Q: The target is the probable chemoreceptor glutamine deamidase CheD 2 from Anaeromyxobacter dehalogenans, and the binder is a 74-residue minibinder.

Target: MSLVTVGIGDLAVTGDPRAVIVTHGLGSCIALVAWDPGLRVGGMLHFQLPASALSPERALDAPGTFADTGIPLLFHRLYARGCRKEALVVKAAGGGSFNDRGGAFDIGRRNHAAMWRILRHARVAVVAEDVGGSRSRTVRLFLDSGRVTVQSGDQVAPL

Starting design: MKKTRLERVKEIIEAIREFFGDDLAGLSKEQKKELLEYFKEKLEALEKQEQTPEIKIYIEYLKKRIEKLEKQIQ

Modelled complex:
Amino acid sequence: MSLVTVGIGDLAVTGDPRAVIVTHGLGSCIALVAWDPGLRVGGMLHFQLPASALSPERALDAPGTFADTGIPLLFHRLYARGCRKEALVVKAAGGGSFNDRGGAFDIGRRNHAAMWRILRHARVAVVAEDVGGSRSRTVRLFLDSGRVTVQSGDQVAPL
Amino acid sequence: MKKTRLERVKEIIEAIREFFGDDLAGLSKEQKKELLEYFKEKLEALEKQEQTPEIKIYIEYLKKRIEKLEKQIQ
């Protein structure tokens, strides 16, 4: 087993069947996971904020930080491995709400809405989600199978 | 390992082009209008920033993409 850790604002793509891509500490951030079952190539993005307009210079330095730059970049890296958009199985987790006042300050909800807007414009479907709530999540993609798990505390569930 | 900011902005532009597709002929008029509004929002935000060479390159790409969409909607 080879752990590939994705931090906040990072992404990783691999075809190594021994790899497990993991990201921790998903509060209001979202992990977007894509898997090509034919090529057995997978990737994960951990984005923190919905729009690069919040800090365009930061988007140039760390494009994975924002949904609108990170998501295209994840797919760009998958395409470089020979993946095709229509073959990718896409799943998402995170987007928790930790400030109970709601509205514009609910970054998790805004991240989730931004993700869906971006994916819809590109005609990408998400086949499974574990989003919202007020729990911290760890997400793993197992390259030997394409299996995705979400862990919160001691509970681990398939996604 | 040694990507400059210029190389990064070019990668982002290519990623955006690939992800949304250059072949807009398959999009409905409504889908083109939605995508047009999306790119206009991004352009507006970038125009408010300090105009570094990297930001100018990104702005120029968005303007060209918007112009192409506008012609296809007409």

How does this design sit?

A: Its first helix runs from target Leu60 and Asp61 past His76, placing binder Phe19 in a hydrophobic patch. Its second reaches from target His121 to Pro56. These structures are computed, so every effect on binding is a prediction rather than a measurement.

Q: Binder Glu14 and Glu18 touch target His76, and binder Leu35 meets target His121. If this baseline acquires Glu14 to Ile, Glu18 to Gln and Leu35 to Lys, which way does binding move?

A: Probably nowhere; the prediction stays flat and the baseline stands. Gln18 keeps the hydrogen bond to His76, suggesting that it needs no charge, and Lys35 adds one to the His121 backbone.

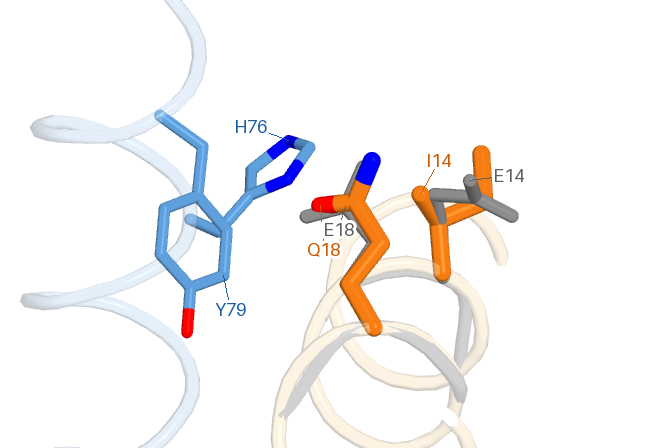
Glu18 to Gln and Glu14 to Ile near target His76 and Tyr79, with old side chains gray, new ones orange and target residues blue. In every panel, a dashed line is a polar contact in that particular model; the description keeps to bonds found in a majority of the models.

Q: Binder Arg5 forms salt bridges with target Glu57 and Asp61, Glu41 pairs with target Arg117, and Ala45 touches target Ala53. Do Arg5 to Lys, Glu41 to Leu and Ala45 to Val reduce the hold?

A: Yes, the predicted hold drops sharply. Val45 still meets Ala53, but Lys5 only grazes Asp61 and Leu41 has no stable partner. The lost salt bridges are the likely cost.

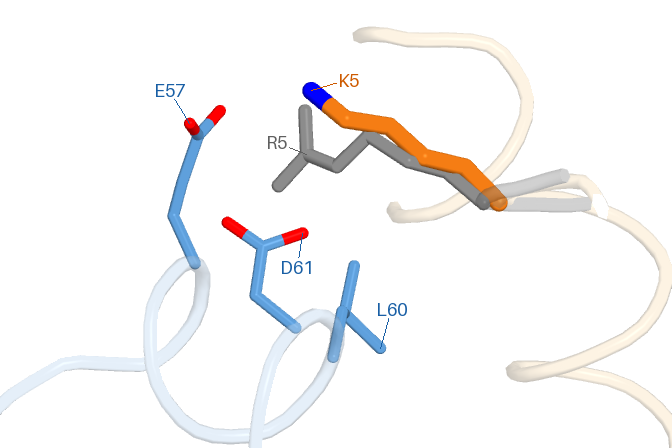
Arg5 to Lys beside target Glu57, Leu60 and Asp61.

Q: Arg5 keeps its bridges, then, while binder Ile16 rests on target Pro72 and Gln31 has no lasting contact. What do Arg5 to His, Ile16 to Gln and Gln31 to Glu do to the complex?

A: They strengthen it in the model, and this mutant becomes the baseline. His5 hydrogen-bonds to target Glu57 and Asp61 and lies against Leu60, Gln16 bonds to the target's Asp68 backbone, and Glu31 pairs with target Arg123. Any of these could contribute.

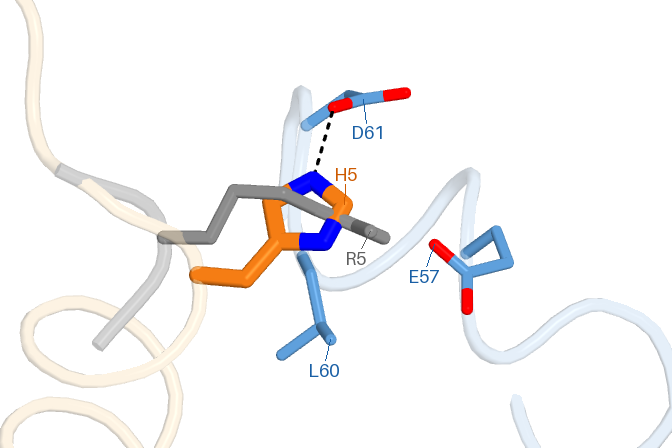
Arg5 to His beside target Glu57, Leu60 and Asp61.

Q: Binder Leu35 meets target His121, Glu41 bridges to target Arg117, and Ala45 skims target Ala53 and Leu54. How would you characterise Leu35 to Thr, Glu41 to Phe and Ala45 to Met?

A: Unfavourable: predicted binding suffers. Thr35 stays on His121, and both larger residues settle against Ala53 and Leu54, which apparently fails to repay the lost salt bridge.

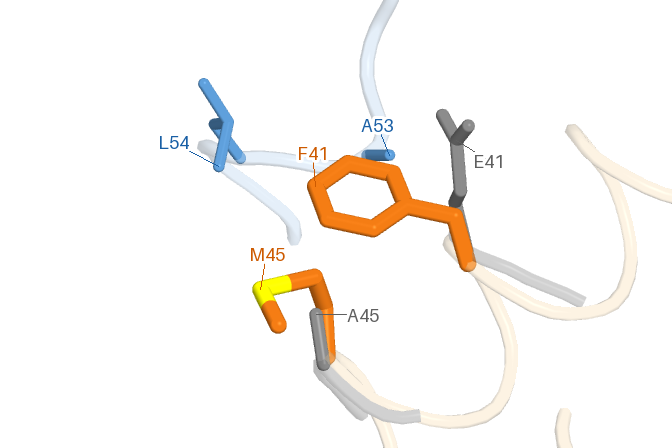
Glu41 to Phe and Ala45 to Met near target Ala53 and Leu54, with the old binder overlaid on the new pose.

Q: Binder Arg8 contacts target Leu60 and Pro63, while Glu41 and Lys42 pair with target Arg117 and Asp68. Are Arg8 to Glu, Glu41 to Lys and Lys42 to Leu likely to reinforce the interaction?

A: No, they are expected to undermine it. Leu42 finds target Ser52 and Ala53, but Glu8 disengages and both salt bridges vanish. The original charges probably suit this surface better.

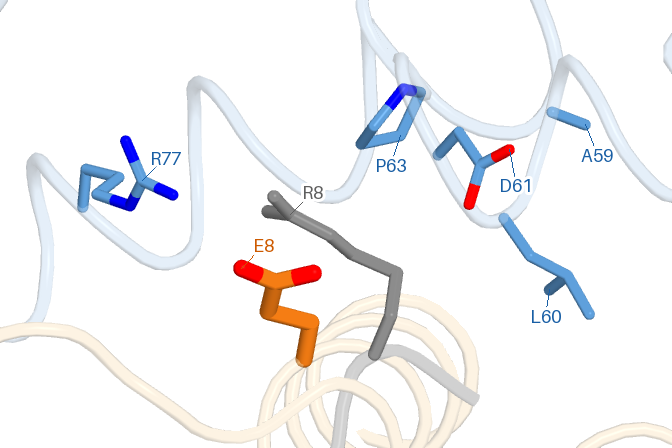
Arg8 to Glu near target Leu60, Asp61, Pro63 and Arg77.

Q: Leu27, in a binder loop, leans on target Arg123. Is Leu27 to Arg positive, negative or null for affinity?

A: Positive, by prediction, and it joins the baseline. Arg27 still lies along Arg123 and adds a hydrogen bond to the target's His121 backbone, which plausibly outweighs having two positive charges close together.

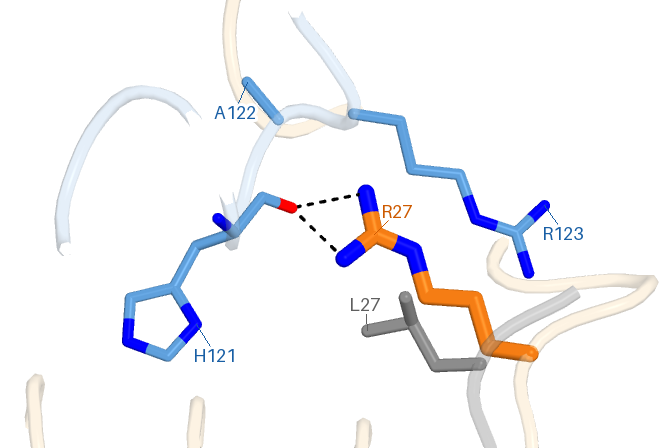
Leu27 to Arg beside target His121, Ala122 and Arg123.

Q: Binder Glu34 pairs with target Arg120, while Leu46 and Gln49 both touch target Pro56. Where does binding go with Glu34 to Ala, Leu46 to Tyr and Gln49 to Lys?

A: Slightly upward in the model, and all three carry forward. Tyr46 hydrogen-bonds to target Ser52 while covering Ala53 and Pro56, and Lys49 bonds to the Ala53 backbone. These gains may just exceed the lost Arg120 bridge.

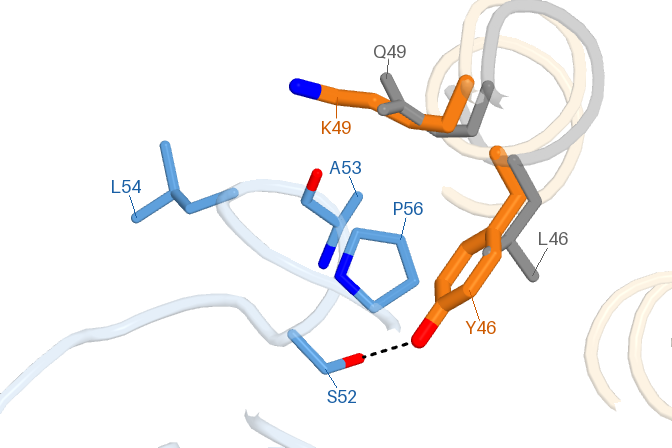
Leu46 to Tyr and Gln49 to Lys near target Ser52, Ala53, Leu54 and Pro56.

Q: Binder Arg8 rests on target Leu60 and Pro63, Lys42 pairs with target Asp68, and Tyr46 bonds to target Ser52. Do Arg8 to Asn, Lys42 to Gln and Tyr46 to Leu loosen the hold?

A: Yes, the computed hold slips slightly. Asn8 bonds to the Leu60 backbone, perhaps partly offsetting the lost Asp68 bridge and Ser52 bond.

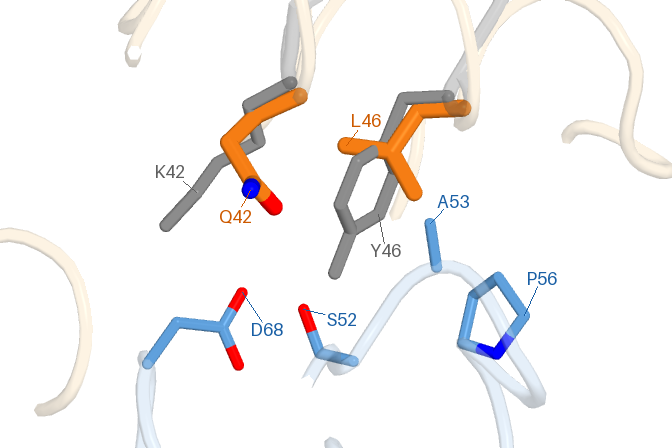
Tyr46 to Leu and Lys42 to Gln near target Ser52, Ala53, Pro56 and Asp68.

Q: Binder Phe20 sits against target Ile118, His121 and Ala122, while Ala45 and Tyr46 lie by target Ala53. What do Phe20 to Tyr, Ala45 to Leu and Tyr46 to Ile do to the complex's strength?

A: Nothing notable is predicted, so the baseline stays. Tyr20 loses Ile118 and Ile46 keeps only target Pro56, but Leu45 makes fuller contact with Ala53, possibly compensating.

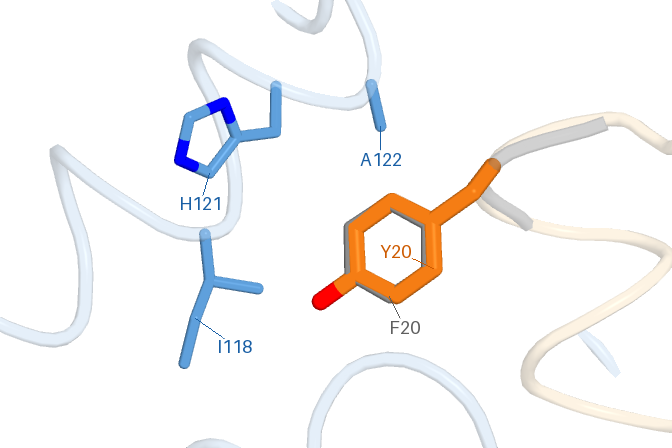
Phe20 to Tyr beside target Ile118, His121 and Ala122.

Q: With Phe20 on that same patch, binder Glu31 pairs with target Arg123 and Ala34 brushes target His121. Characterise Phe20 to Leu, Glu31 to Tyr and Ala34 to His.

A: Neutral: modelled binding is essentially unaltered. Leu20 retains His121 and Ala122, and His34 hardly engages. Tyr31 bonds to the His121 backbone as binder Arg27 lets go of it, which may cushion the loss of the salt bridge.

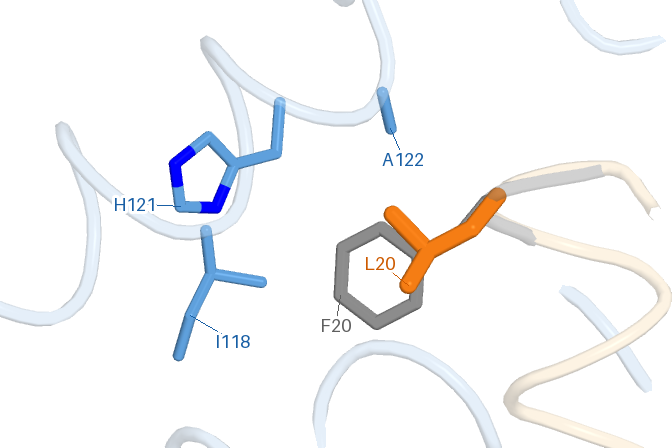
Phe20 to Leu beside target Ile118, His121 and Ala122.

Q: Binder Glu18 bonds to target His76, while Glu31 and Leu35 meet target Arg123 and His121. Would Glu18 to His, Glu31 to Trp and Leu35 to His reinforce the interaction?

A: No, it is predicted to weaken. His18 preserves the His76 bond, and Trp31 and His35 both contact His121. The Arg123 bridge and binder Arg27's bond to the target backbone both disappear, which may explain the decline.

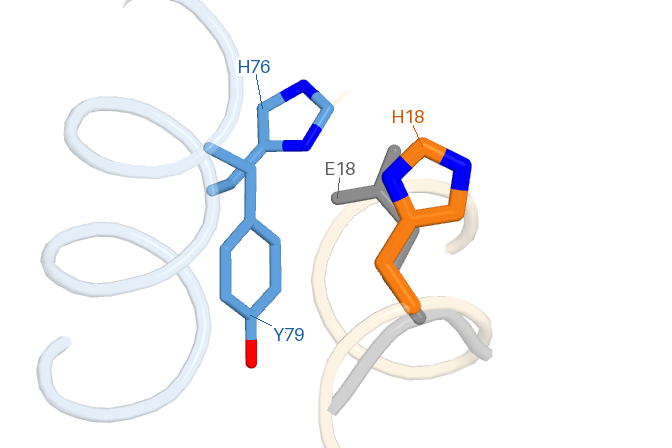
Glu18 to His beside target His76 and Tyr79.

Q: Binder Tyr38 spans target Arg117, Ile118 and His121, with binder Ala34 and Leu35 also by that histidine. How do Ala34 to Tyr, Leu35 to Tyr and Tyr38 to Glu rate for affinity?

A: Negative, by prediction. Tyr35 keeps His121 and Tyr34 only skims Arg117. Glu38 pairs with Arg117, but binder Glu31 and Glu41 lose their bridges, so giving up the ring's broad contact looks like a poor trade.

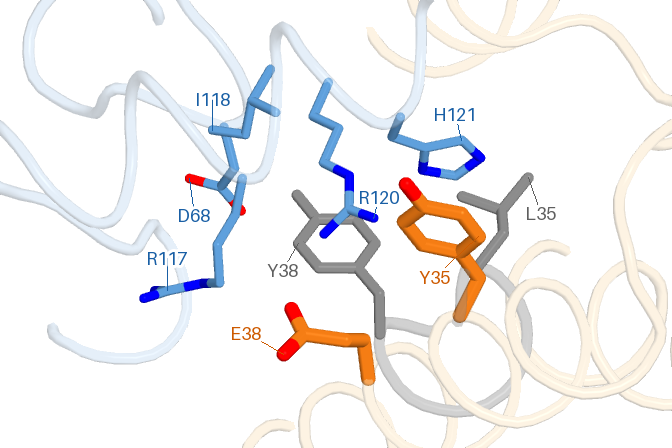
Tyr38 to Glu and Leu35 to Tyr near target Arg117, Ile118 and His121.

Q: Binder His5 bonds to target Asp61 and Tyr46 to target Ser52, while binder Arg65 has no regular partner. Which way do His5 to Lys, Tyr46 to Leu and Arg65 to Met move binding?

A: Downward, in the model. Lys5 pairs with target Glu57 instead, Leu46 cannot bond to Ser52, and Met65 remains unengaged. As with the earlier lysine, leaving Asp61 may be costly.

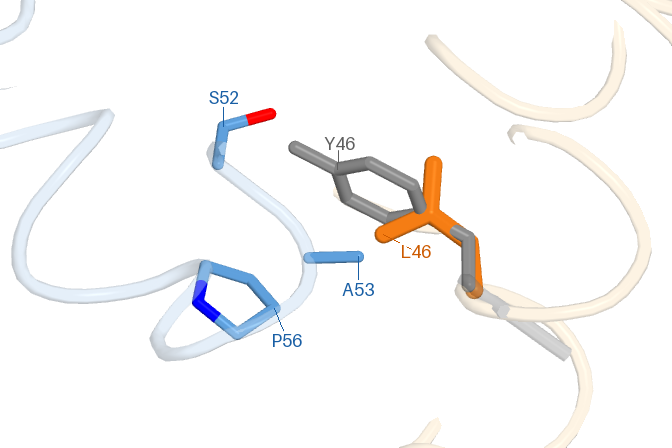
Tyr46 to Leu beside target Ser52, Ala53 and Pro56.

Q: Binder Lys49 bonds to the target's Ala53 backbone and touches Pro56. Does Lys49 to Tyr reduce the hold?

A: No, the expected hold is about the same, and Lys49 stays. Tyrosine keeps those contacts and adds a bond to the target's Leu54 backbone; the contacts don't explain why that brings no gain.

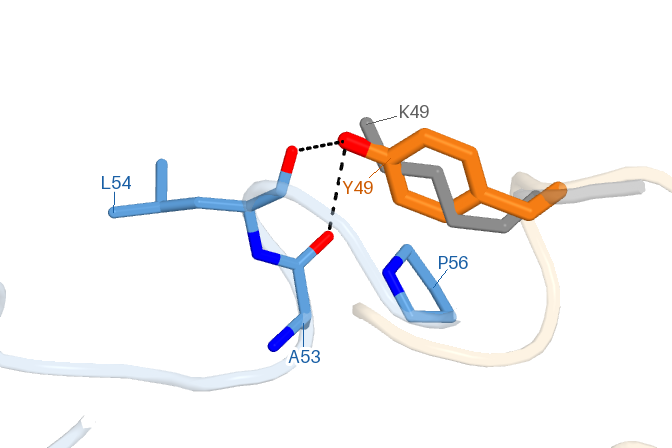
Lys49 to Tyr beside target Ala53, Leu54 and Pro56.

Q: Binder Glu14 rests on target His76, Ala34 grazes target His121, and Tyr46 bonds to target Ser52. What do Glu14 to Lys, Ala34 to Leu and Tyr46 to Leu do to the complex?

A: Nothing notable to its computed strength. Lys14 and Leu34 sit much like their predecessors. Leu46 drops Ser52 but keeps target Ala53 and Pro56, suggesting that the hydrogen bond is a modest contributor at most.

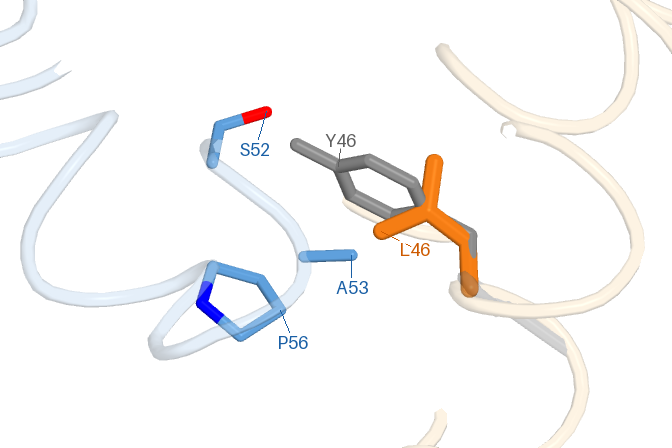
Tyr46 to Leu near target Ser52, Ala53 and Pro56.

Q: Binder Phe19 nestles among target Ile71, Pro72, Phe75, Ile118, Ala122 and Val124. Binder Glu37 skims target Arg117, and Lys42 pairs with target Asp68. Characterise Phe19 to Val, Glu37 to Trp and Lys42 to Tyr.

A: Neutral for predicted binding. Val19 retains only Pro72, Phe75 and Ala122, Trp37 stays peripheral, and Tyr42 lies against target Ala51 and Asp68. These contacts leave it unclear why the losses are tolerated.

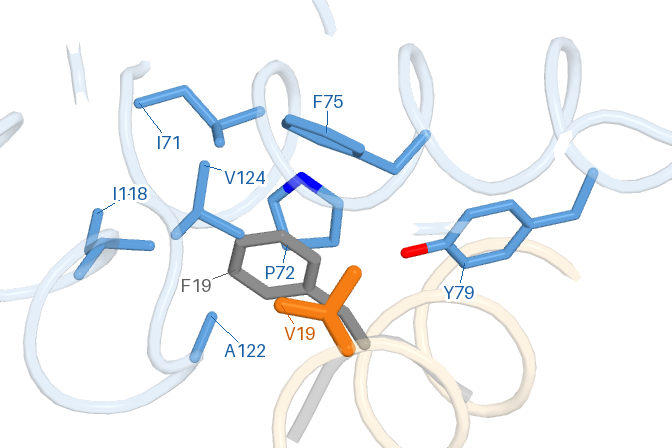
Phe19 to Val among target Ile71, Pro72, Phe75, Ile118, Ala122 and Val124.

Q: Binder His5, Glu31 and Lys42 engage target Asp61, Arg123 and Asp68, respectively. Is the interaction reinforced by His5 to Val, Glu31 to Thr and Lys42 to Asn?

A: No, it is severely undermined in the model. Val5 and Thr31 scarcely reach the target, and Asn42 bonds to target Ser52 instead. Releasing three charged partners at once is the probable cause.

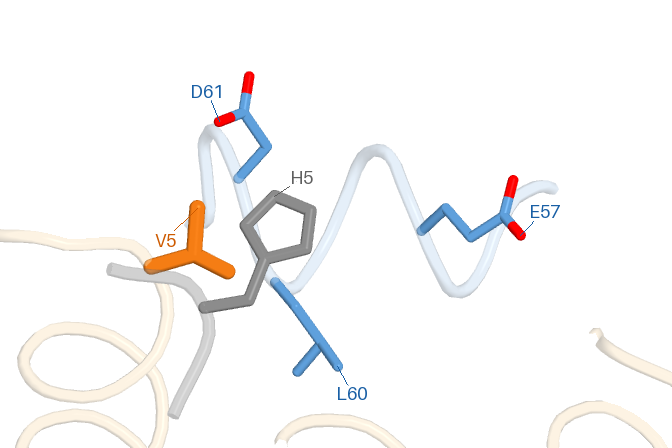
His5 to Val beside target Glu57, Leu60 and Asp61.

Q: Binder Phe20 contacts target Ile118, His121 and Ala122. How does the single substitution Phe20 to Tyr rate for affinity?

A: Null, by prediction. Tyr20 keeps only His121, so the exact fit here seems forgiving.

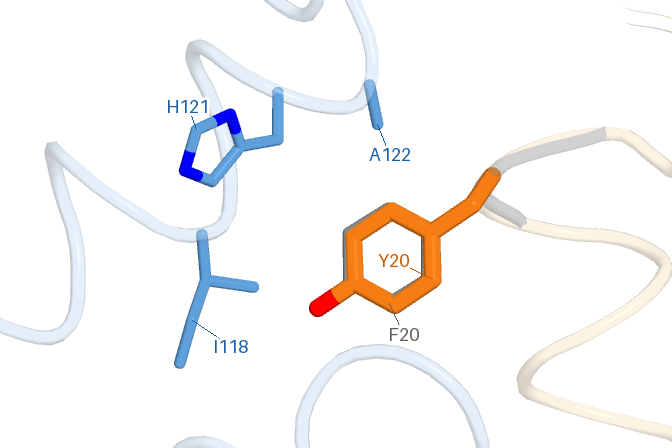
Phe20 to Tyr near target Ile118, His121 and Ala122.

Q: Which design comes out best overall?

A: The baseline carrying Arg5 to His, Ile16 to Gln, Leu27 to Arg, Gln31 to Glu, Glu34 to Ala, Leu46 to Tyr and Gln49 to Lys. It is predicted to bind far better than the start, with a confidently modelled interface.

Final design: MKKTHLERVKEIIEAQREFFGDDLAGRSKEEKKALLEYFKEKLEAYEKKEQTPEIKIYIEYLKKRIEKLEKQIQ

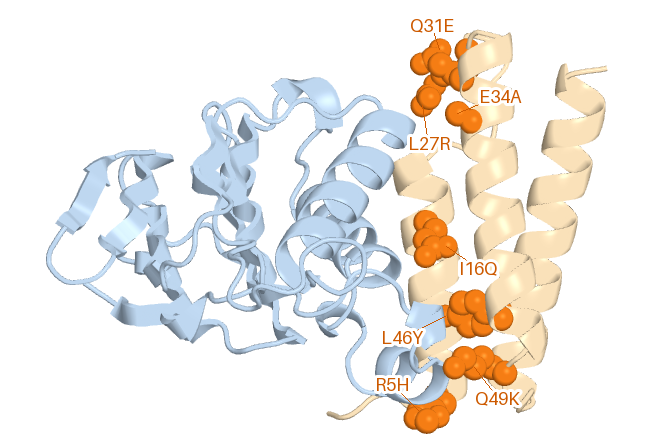
The final complex, with the target pale blue, the binder pale orange and side chains that differ from the start as orange spheres.

Q: What does this target want from a binder?

A: The predictions favour a nonpolar centre, with binder Ile12, Ala15 and Phe19, surrounded by well-matched polar groups. These include histidine at binder position 5 for target Asp61, glutamine at 16 for the Asp68 backbone, and acids at 31 and 41 for target Arg123 and Arg117. They also favour keeping binder Arg8, Lys42 and the ring of Tyr38, with a bulky residue at 46 over target Ala53 and Pro56. Those preferences are inferred from grouped substitutions; only Arg27, reaching the target's His121 backbone, shows a predicted gain by itself.

Binder positions 14, 20, 34 and 49 look permissive, and even 19 accepts valine in one combination. The predictions argue against lysine or valine at 5, replacing Glu41, putting acids at 8 or 38, and giving up several polar anchors together.